# Side-chain replacements in a minibinder against SdhE

## The starting design and its footprint

The starting design was a helical minibinder of 90 residues, modelled with its third and fourth helices lying against the FAD assembly factor SdhE from a Rhodobiaceae bacterium. All structures and binding outcomes described here were predicted by computer from a model's assessment of the interface, and none was measured.

Target sequence: MNKILIRKLIYRSWHRGTKELDMILGNFAESNLHNLNETELNEYLVILDEEDPDLYQWLVNNQNPNKNIDMNIINKIRNFINDNKISYD

Starting binder sequence: VRRLIRAVRRQYRRVRGRISREMQRAVEAFLRAVERVAPGPGEGWEENLKRHLNRVGAAFIAQPNRGDRGIHRLYVLTVDLFFEVVAENQ

This is the structural model for those sequences.
């Protein structure tokens, strides 16, 4: 059972300290992590360990990572952003 | 739990000289609160420990140098420790 992992990932999604990323990742996590399998949850954990400037470039500015990052999770987050219009430009 | 406590203390020693007094106090208070977790009539231990974690987070966010990978690692380890304590006391 991955309930504790999901709780941790939700907490970390809300507590990065960049208002825009907190809103993006926190809302994504609340709505979507319960639907992810264990492999996808671990991929999300890897994404959360990345630095805020990189995440902002990948998620908000649609820049592709220049490292081995799972684009499945990135695309899910990008689609969530587009579907929910959560960015404050 | 004890392995993560040691990891937090080790990382804290590495970065202590370059974090604020507020973050120093918050990390030390969090570790003391972890050491005091006890089962039984003291419901609210999780909420109390979470308040200490939130103070560490607030102090971390306030660091001008929070992009330092060692300081970031200290913060991540405190979060990991909190959730390990939660998992072990279910």
């Amino acid at each position: 059972m991955n309930k504790i992992l999901i709780r941790k990932l939700i907490y970390r999604s809300w507590h990065r300290g960049t208002k825009e990323l907190d809103m993006i990742l926190g809302n994504f996590a609340e709505s979507n992590l319960h639907n992810l399998n264990e492999t996808e949850l671990n991929e999300y954990l890897v994404i959360l360990d990345e630095e805020d400037p990189d995440l902002y470039q990948w998620l908000v500015n649609n820049q592709n990572p220049n490292k081995n990052i799972d684009m499945n999770i990135i695309n899910k987050i990008r689609n969530f952003i587009n579907d929910n219009k959560i960015s404050y430009d | 739990v004890r392995r993560l406590i040691r990891a937090v203390r080790r990382q804290y020693r590495r970065v202590r000289g370059r974090i604020s007094r507020e973050m120093q106090r918050a990390v030390e208070a969090f570790l003391r609160a972890v050491e005091r977790v006890a089962p039984g009539p003291g419901e609210g231990w999780e909420e109390n420990l979470k308040r200490h974690l939130n103070r560490v987070g607030a102090a971390f966010i306030a660091q001008p140098n929070r992009g330092d990978r060692g300081i970031h690692r200290l913060y991540v380890l405190t979060v990991d420790l909190f959730f390990e304590v939660v998992a072990e006391n279910q």

From binder helix 3, K50 and L53 rested against target Y11, and N54 formed a hydrogen bond to it. On the same helix, E46 made a salt bridge with target R7, and I61 met target G17 in a loop.

From binder helix 4, V76 lay against target R12, V79 against target Y11 and R12, and F83 among target I4, R7, K8 and Y11. Salt bridges joined binder R69 to target E51 and binder D80 to target K8, while binder A87 and Q90 covered target I4.

Each mutant was made from, and compared with, the best design up to that point, called the baseline. Residues belong to the binder unless marked as the target's.

## The surface around target Y11 and H15

The first mutant combined R18Q in helix 1 with G57A in helix 3, and the modelled interface improved greatly. Position 18 made no steady contact with the target in either form. G57 had made none either, but the methyl group of A57 reached target Y11 and H15. Nearby, I61 gained contact with target H15, and R66 settled against target G17, hydrogen bonding to its backbone. Alanine plausibly filled a small gap and steadied the helix, although this mutant did not separate the two replacements. Both entered the baseline.

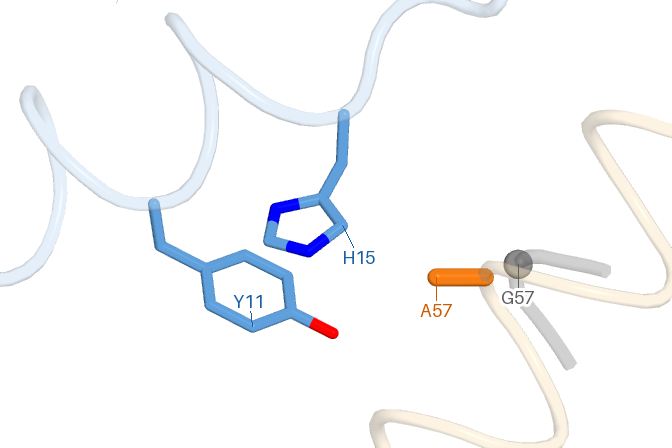
G57A beside target Y11 and H15, with the old side chain in gray, the new one in orange and target residues in blue. Only one of the repeated predictions is pictured each time, with dashes for its possible hydrogen bonds; the text follows the consensus of the predictions, so the two can differ.

With Y75F and T78V, both in helix 4, the modelled interface deteriorated, and the baseline was kept. Y75 had formed a hydrogen bond to the backbone of target H15, whereas F75, lacking the hydroxyl, simply leaned on target Y11 and H15. Position 78 had no steady target contact before or after. Contacts appeared between F60 and target H15, R66 and target D22, and R69 and target E51, but K50 left target Y11 and I61 left target G17. Retaining a bulky ring without its hydrogen bond may have been a poor exchange.

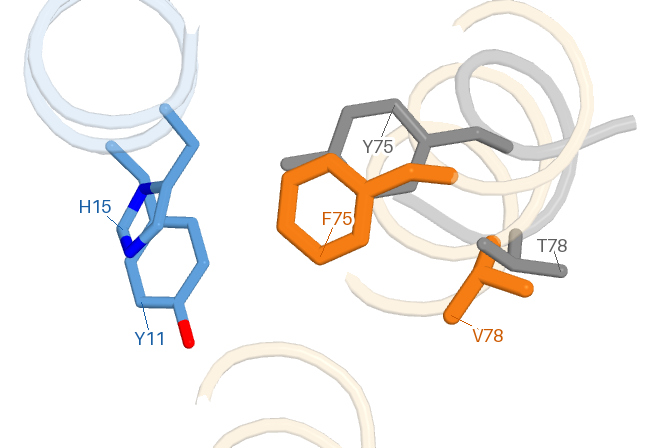
Y75F and T78V, shown with target Y11 and H15.

## The basic face of the target helix

R66S, in the loop between helices 3 and 4, and F83Q, in helix 4, were together expected to hurt severely. The mutant could not be placed reliably on the target, so its contacts were unknown, and it was set aside. Serine was probably too short to reproduce the hold of R66 on target G17. Glutamine put a polar amide where a flat, nonpolar ring had fitted among target I4, R7, K8 and Y11. Either change could have been responsible.

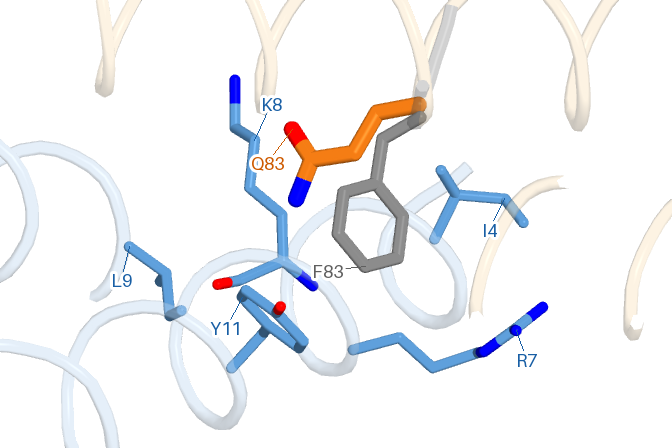
F83Q laid onto the baseline pose, with target I4, R7, K8, L9 and Y11.

The single replacement D80A in helix 4 caused a large deterioration of the modelled interface and was not retained. Alanine could not keep the salt bridge to target K8, and no dependable binding arrangement emerged. Because this target helix presented R7, K8 and R12, an acidic partner at position 80 likely helped to align the binder.

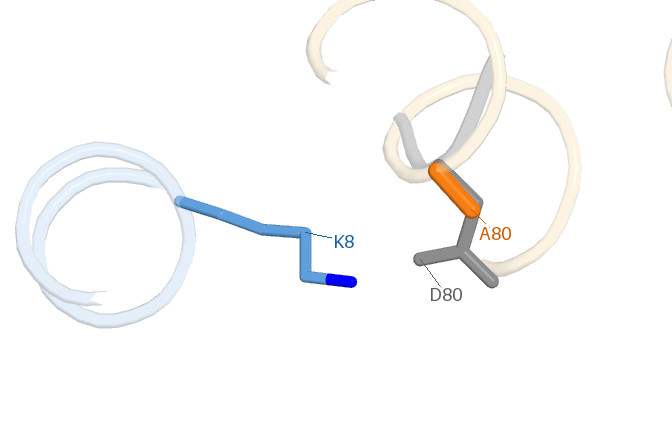
D80A superimposed on the baseline pose, opposite target K8.

## The junction of target helix and loop

Y75M in helix 4 improved the modelled interface and was carried forward. Methionine gave up the hydrogen bond to the backbone of target H15 and only grazed target Y11 and H15, but F60 now lay against target H15 and R16. There were apparent costs: I61 lost contact with target G17, R66 lost its hydrogen bond to that residue, and K50 approached the similarly charged target R7. A flexible side chain may have let its neighbours settle better than either aromatic ring had. The slight contacts of M75 itself did not explain the gain.

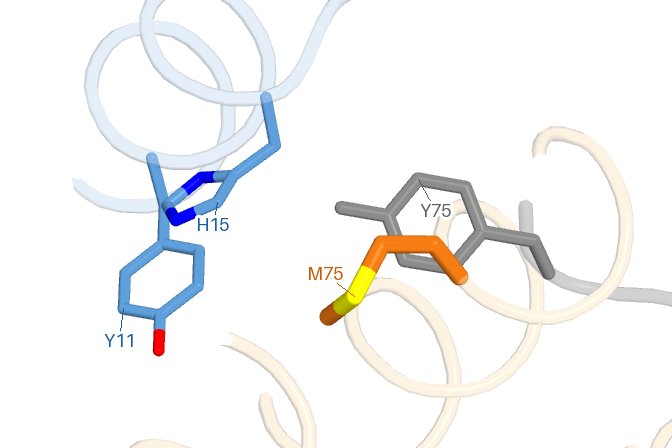
Y75M next to target Y11 and H15.

When F60R was introduced in helix 3, the modelled interface deteriorated, so F60 stayed. Arginine exchanged the ring's packing against target H15 and R16 for hydrogen bonds to their backbones. Meanwhile, R66 lost its own bond to the backbone of target R16, and A57 parted from target Y11. New contacts of I61 with target G17 and V79 with target K8 did not compensate, nor did the separation of K50 from target R7. Nonpolar cover seemed to suit this site better than another positive charge.

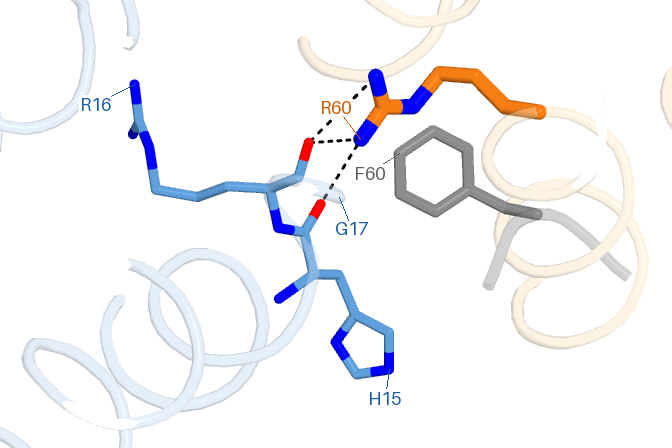
F60R with target H15, R16 and G17.

## The target I4 patch and the R16 loop

F83M in helix 4 was expected to hurt greatly, and the baseline stood. The phenylalanine had spanned target I4, R7, K8 and Y11, while the methionine mutant had no trustworthy placement. As the only replacement, it suggested that hydrophobicity alone was insufficient here. A broad, rigid ring probably fitted the nonpolar stems of the target's arginine and lysine better than a narrow, flexible chain.

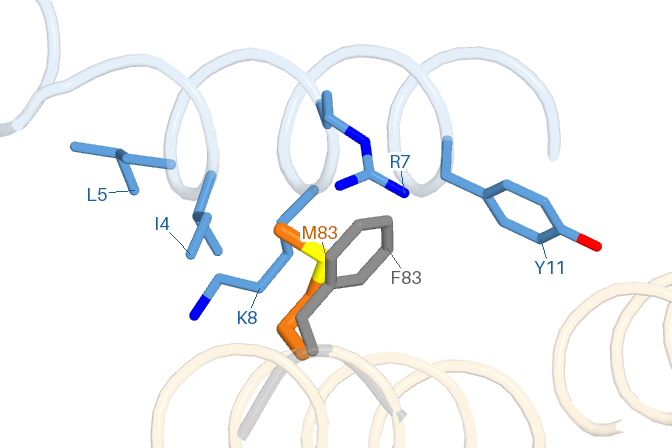
F83M overlaid on the baseline pose, among target I4, L5, R7, K8 and Y11.

Q18R in helix 1 and T78V in helix 4 left the modelled interface essentially unchanged and were not adopted. Neither position engaged the target steadily, before or after. Since Q18R restored the starting residue, the result pointed to G57A as the likely source of the first gain. It likewise suggested that Y75F, more than T78V, lay behind that pair's decline.

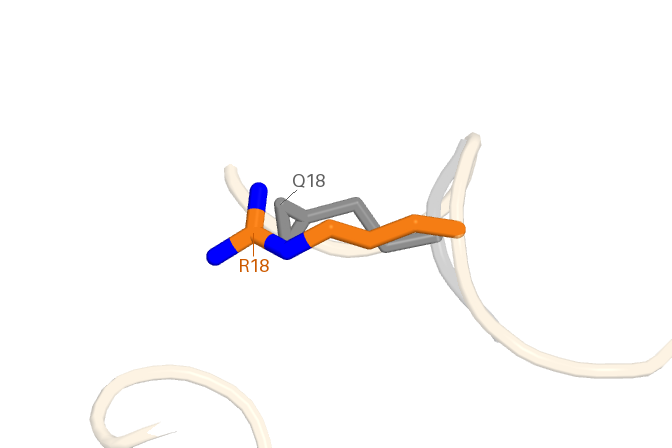
Q18R, with no target residue near enough to be drawn.

Pairing R66I in the loop with F83L in helix 4 made the modelled interface deteriorate sharply, and neither was kept. In the baseline, R66 hydrogen bonded to the backbone of target R16, lay along target G17 and T18, and formed a salt bridge with target D22. Isoleucine could supply neither polar interaction, and leucine lacked the flat face of F83. The mutant's position on the target was uncertain, and the two effects could not be separated.

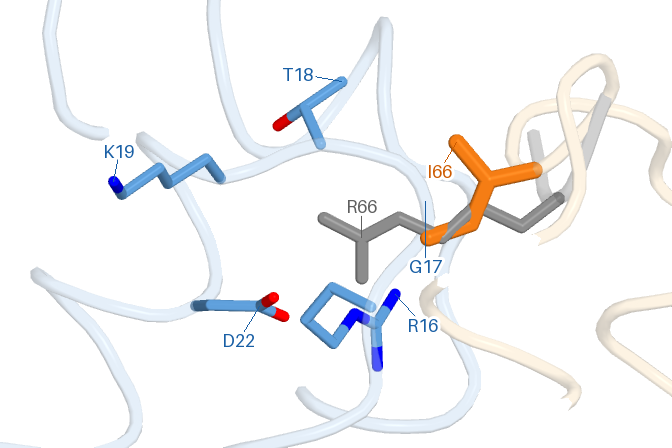
R66I placed on the baseline pose, with target R16, G17, T18, K19 and D22.

A62R in helix 3 with H72R in helix 4 was expected neither to help nor to hurt appreciably, leaving the baseline as it was. Position 62 formed no lasting target contact. H72 had touched target R16 and hydrogen bonded to the backbone of target H15. R72 kept the former contact, lost the bond and brought a positive charge near target R16. The contacts did not explain why this was tolerated.

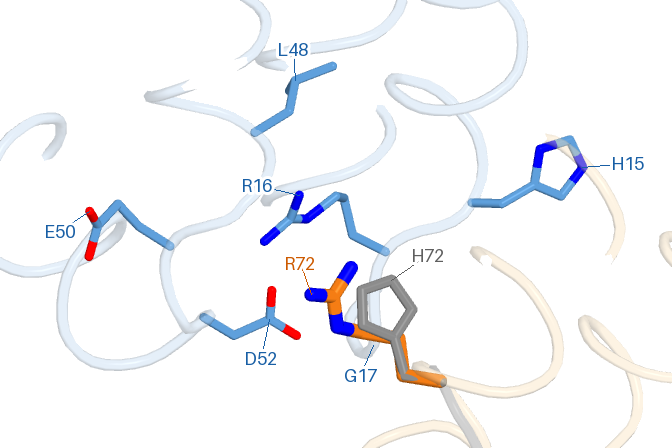
H72R with target H15, R16, G17, L48, E50 and D52.

The mutant carrying F60M in helix 3 and F83Y in helix 4 had a much poorer modelled interface and was dropped. Its orientation could not be established with confidence. Methionine removed the ring that had covered target H15 and R16, while tyrosine added a hydroxyl that may have been hard to accommodate near target I4 and Y11. Tyrosine was not tested alone at position 83, so its share of the loss remained open.

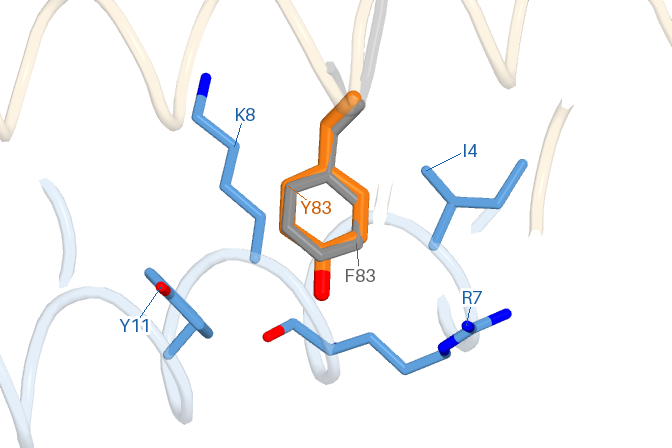
F83Y amid target I4, R7, K8 and Y11.

## The central contacts and their flanks

A57L in helix 3 and V76S in helix 4 were jointly expected to hurt substantially and were not carried forward. No reliable complex was predicted. Leucine may have overfilled the space beside target Y11 and H15 where alanine had fitted. Serine, being smaller, polar and not especially suited to packing, may also have weakened the contact that V76 had made with target R12.

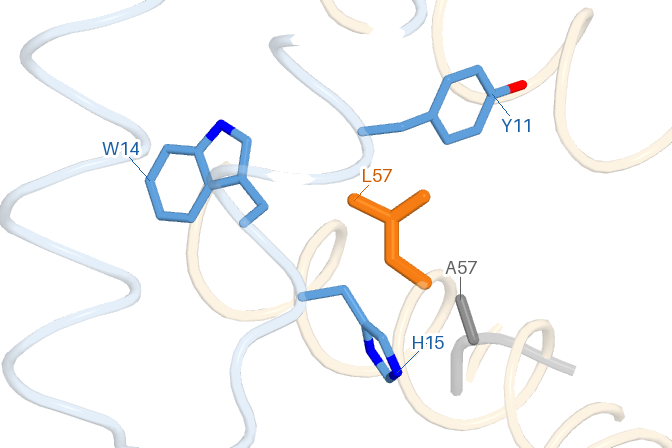
A57L beside target Y11, W14 and H15.

After R66M in the loop and V79I in helix 4, the modelled interface deteriorated, and the baseline was retained. I79 met target Y11 and R12, as valine had. M66 still touched target G17 but lost the arginine's interactions with target R16, T18 and D22. Both the packing of F60 and the hydrogen bond of H72 at target H15 also disappeared. These losses made R66M the likelier cause, though an effect of the larger I79 could not be excluded.

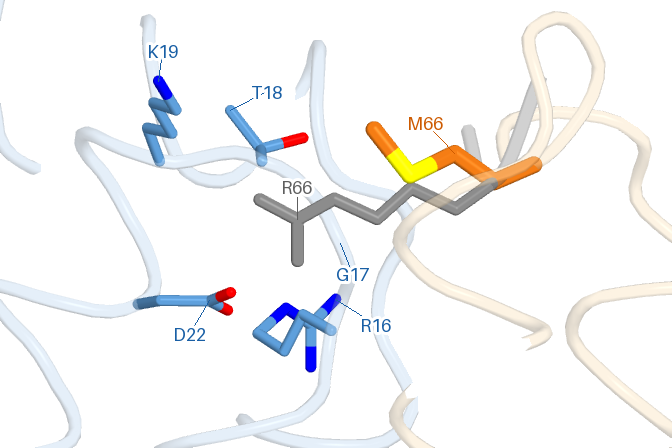
R66M alongside target R16, G17, T18, K19 and D22.

F60L in helix 3, combined with F83D in helix 4, brought a steep deterioration of the modelled interface, and the pair was discarded. The model gave no dependable placement from which to read new contacts. Leucine offered less flat surface to target H15 and R16. Aspartate might in principle have paired with target R7 or K8, but it could not replace the ring's nonpolar contact with target I4 and Y11.

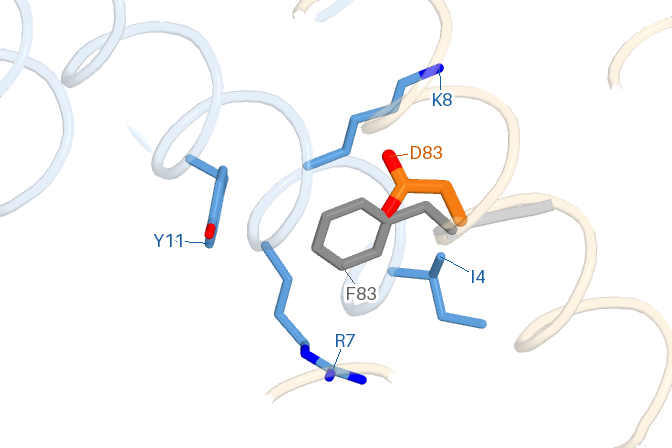
F83D mapped onto the baseline pose, with target I4, R7, K8 and Y11.

On its own, F83N in helix 4 was expected to hurt badly, and phenylalanine was kept. The binding geometry again became uncertain. A short, polar amide presumably left much of the space among target I4, R7, K8 and Y11 unfilled. As with F83M, changing this position alone was enough to undermine the predicted complex.

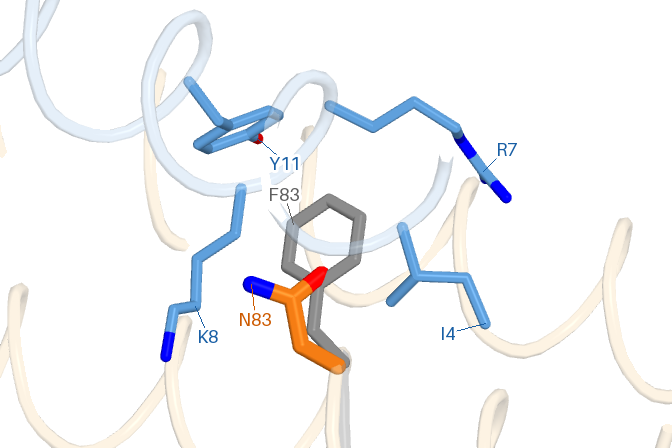
F83N set onto the baseline pose, facing target I4, R7, K8 and Y11.

With V76E and A87S in helix 4, the modelled interface deteriorated greatly, and the baseline did not change. Position 87 only brushed target I4 in either form. E76 stayed against target R12 and added a hydrogen bond involving the backbone, but it formed no salt bridge and came close to the acidic target D49. F60 lost target H15 and R16, although I61 and R66 regained interactions with target G17, V79 reached target K8, and K50 moved clear of target R7. Repulsion from target D49 and the lost F60 packing plausibly outweighed those gains.

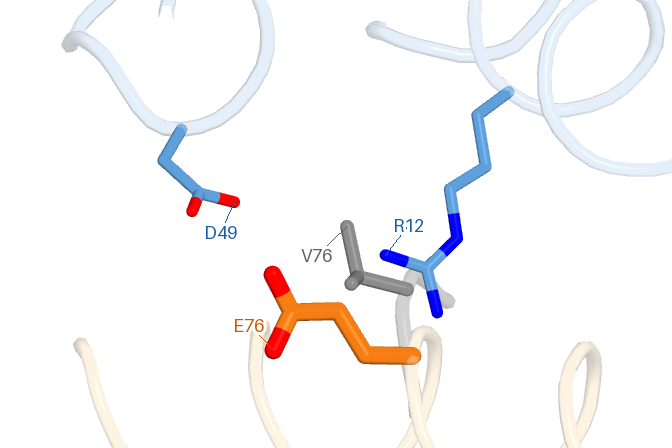
V76E with target R12 and D49.

E35R in helix 2 and N54D in helix 3 together improved the modelled interface, and both joined the baseline. Position 35 had no steady target contact with either side chain. D54 preserved the hydrogen bond to target Y11, and K50 no longer sat close to target R7. A carboxylate may have accepted that bond more strongly or drawn K50, one helical turn away, toward itself. An indirect contribution from E35R remained possible.

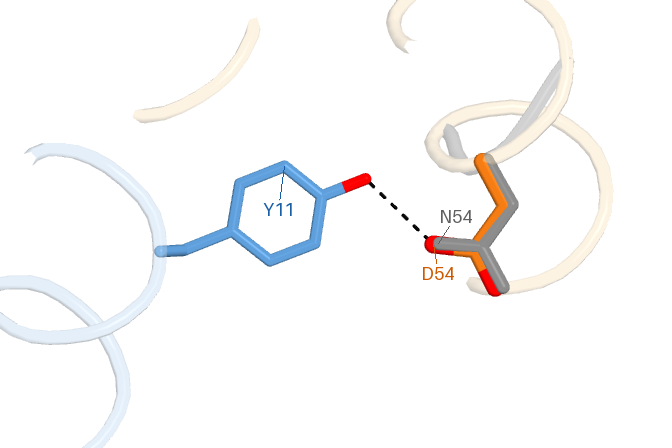
N54D opposite target Y11.

## The interface as a whole

The best design carried R18Q, E35R, N54D, G57A and Y75M. Its modelled interface was confidently predicted and far better than that of the starting design.

Final binder sequence: VRRLIRAVRRQYRRVRGQISREMQRAVEAFLRAVRRVAPGPGEGWEENLKRHLDRVAAAFIAQPNRGDRGIHRLMVLTVDLFFEVVAENQ

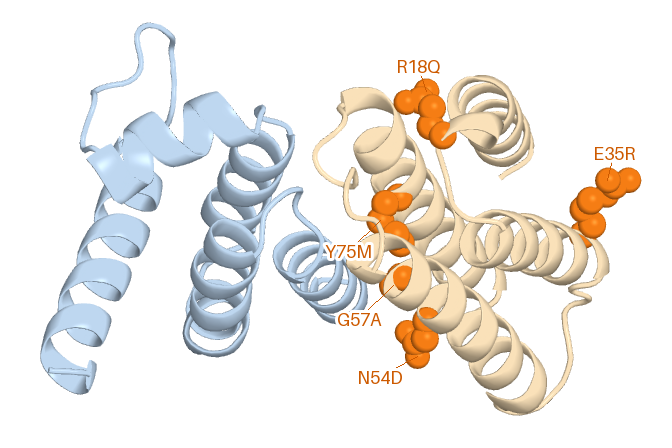
The final complex, with the target in pale blue, the binder in pale orange and side chains differing from the start as orange spheres.

In this complex, K50, L53, D54, A57, V79 and F83 surrounded target Y11, while F60, I61, R66 and H72 engaged the target loop from H15 to T18. E46 and R69 kept their salt bridges to target R7 and E51, respectively. D80 now paired with target R12, and V86 covered target I4.

Against this target, the predictions most clearly favored phenylalanine at binder position 83 and an acidic side chain at 80, with phenylalanine over arginine at 60 and methionine over an aromatic ring at 75. On the less direct evidence of paired replacements, they also favored alanine at 57, aspartate as a hydrogen bond acceptor at 54, valine at 76, and arginine at 66 to reach both the target loop and target D22. They argued against replacing F83, even with another hydrophobic residue, or removing the charge at 80. More tentatively, they disfavored a bulky residue at 57, an uncharged one at 66, and an acid at 76, next to target D49.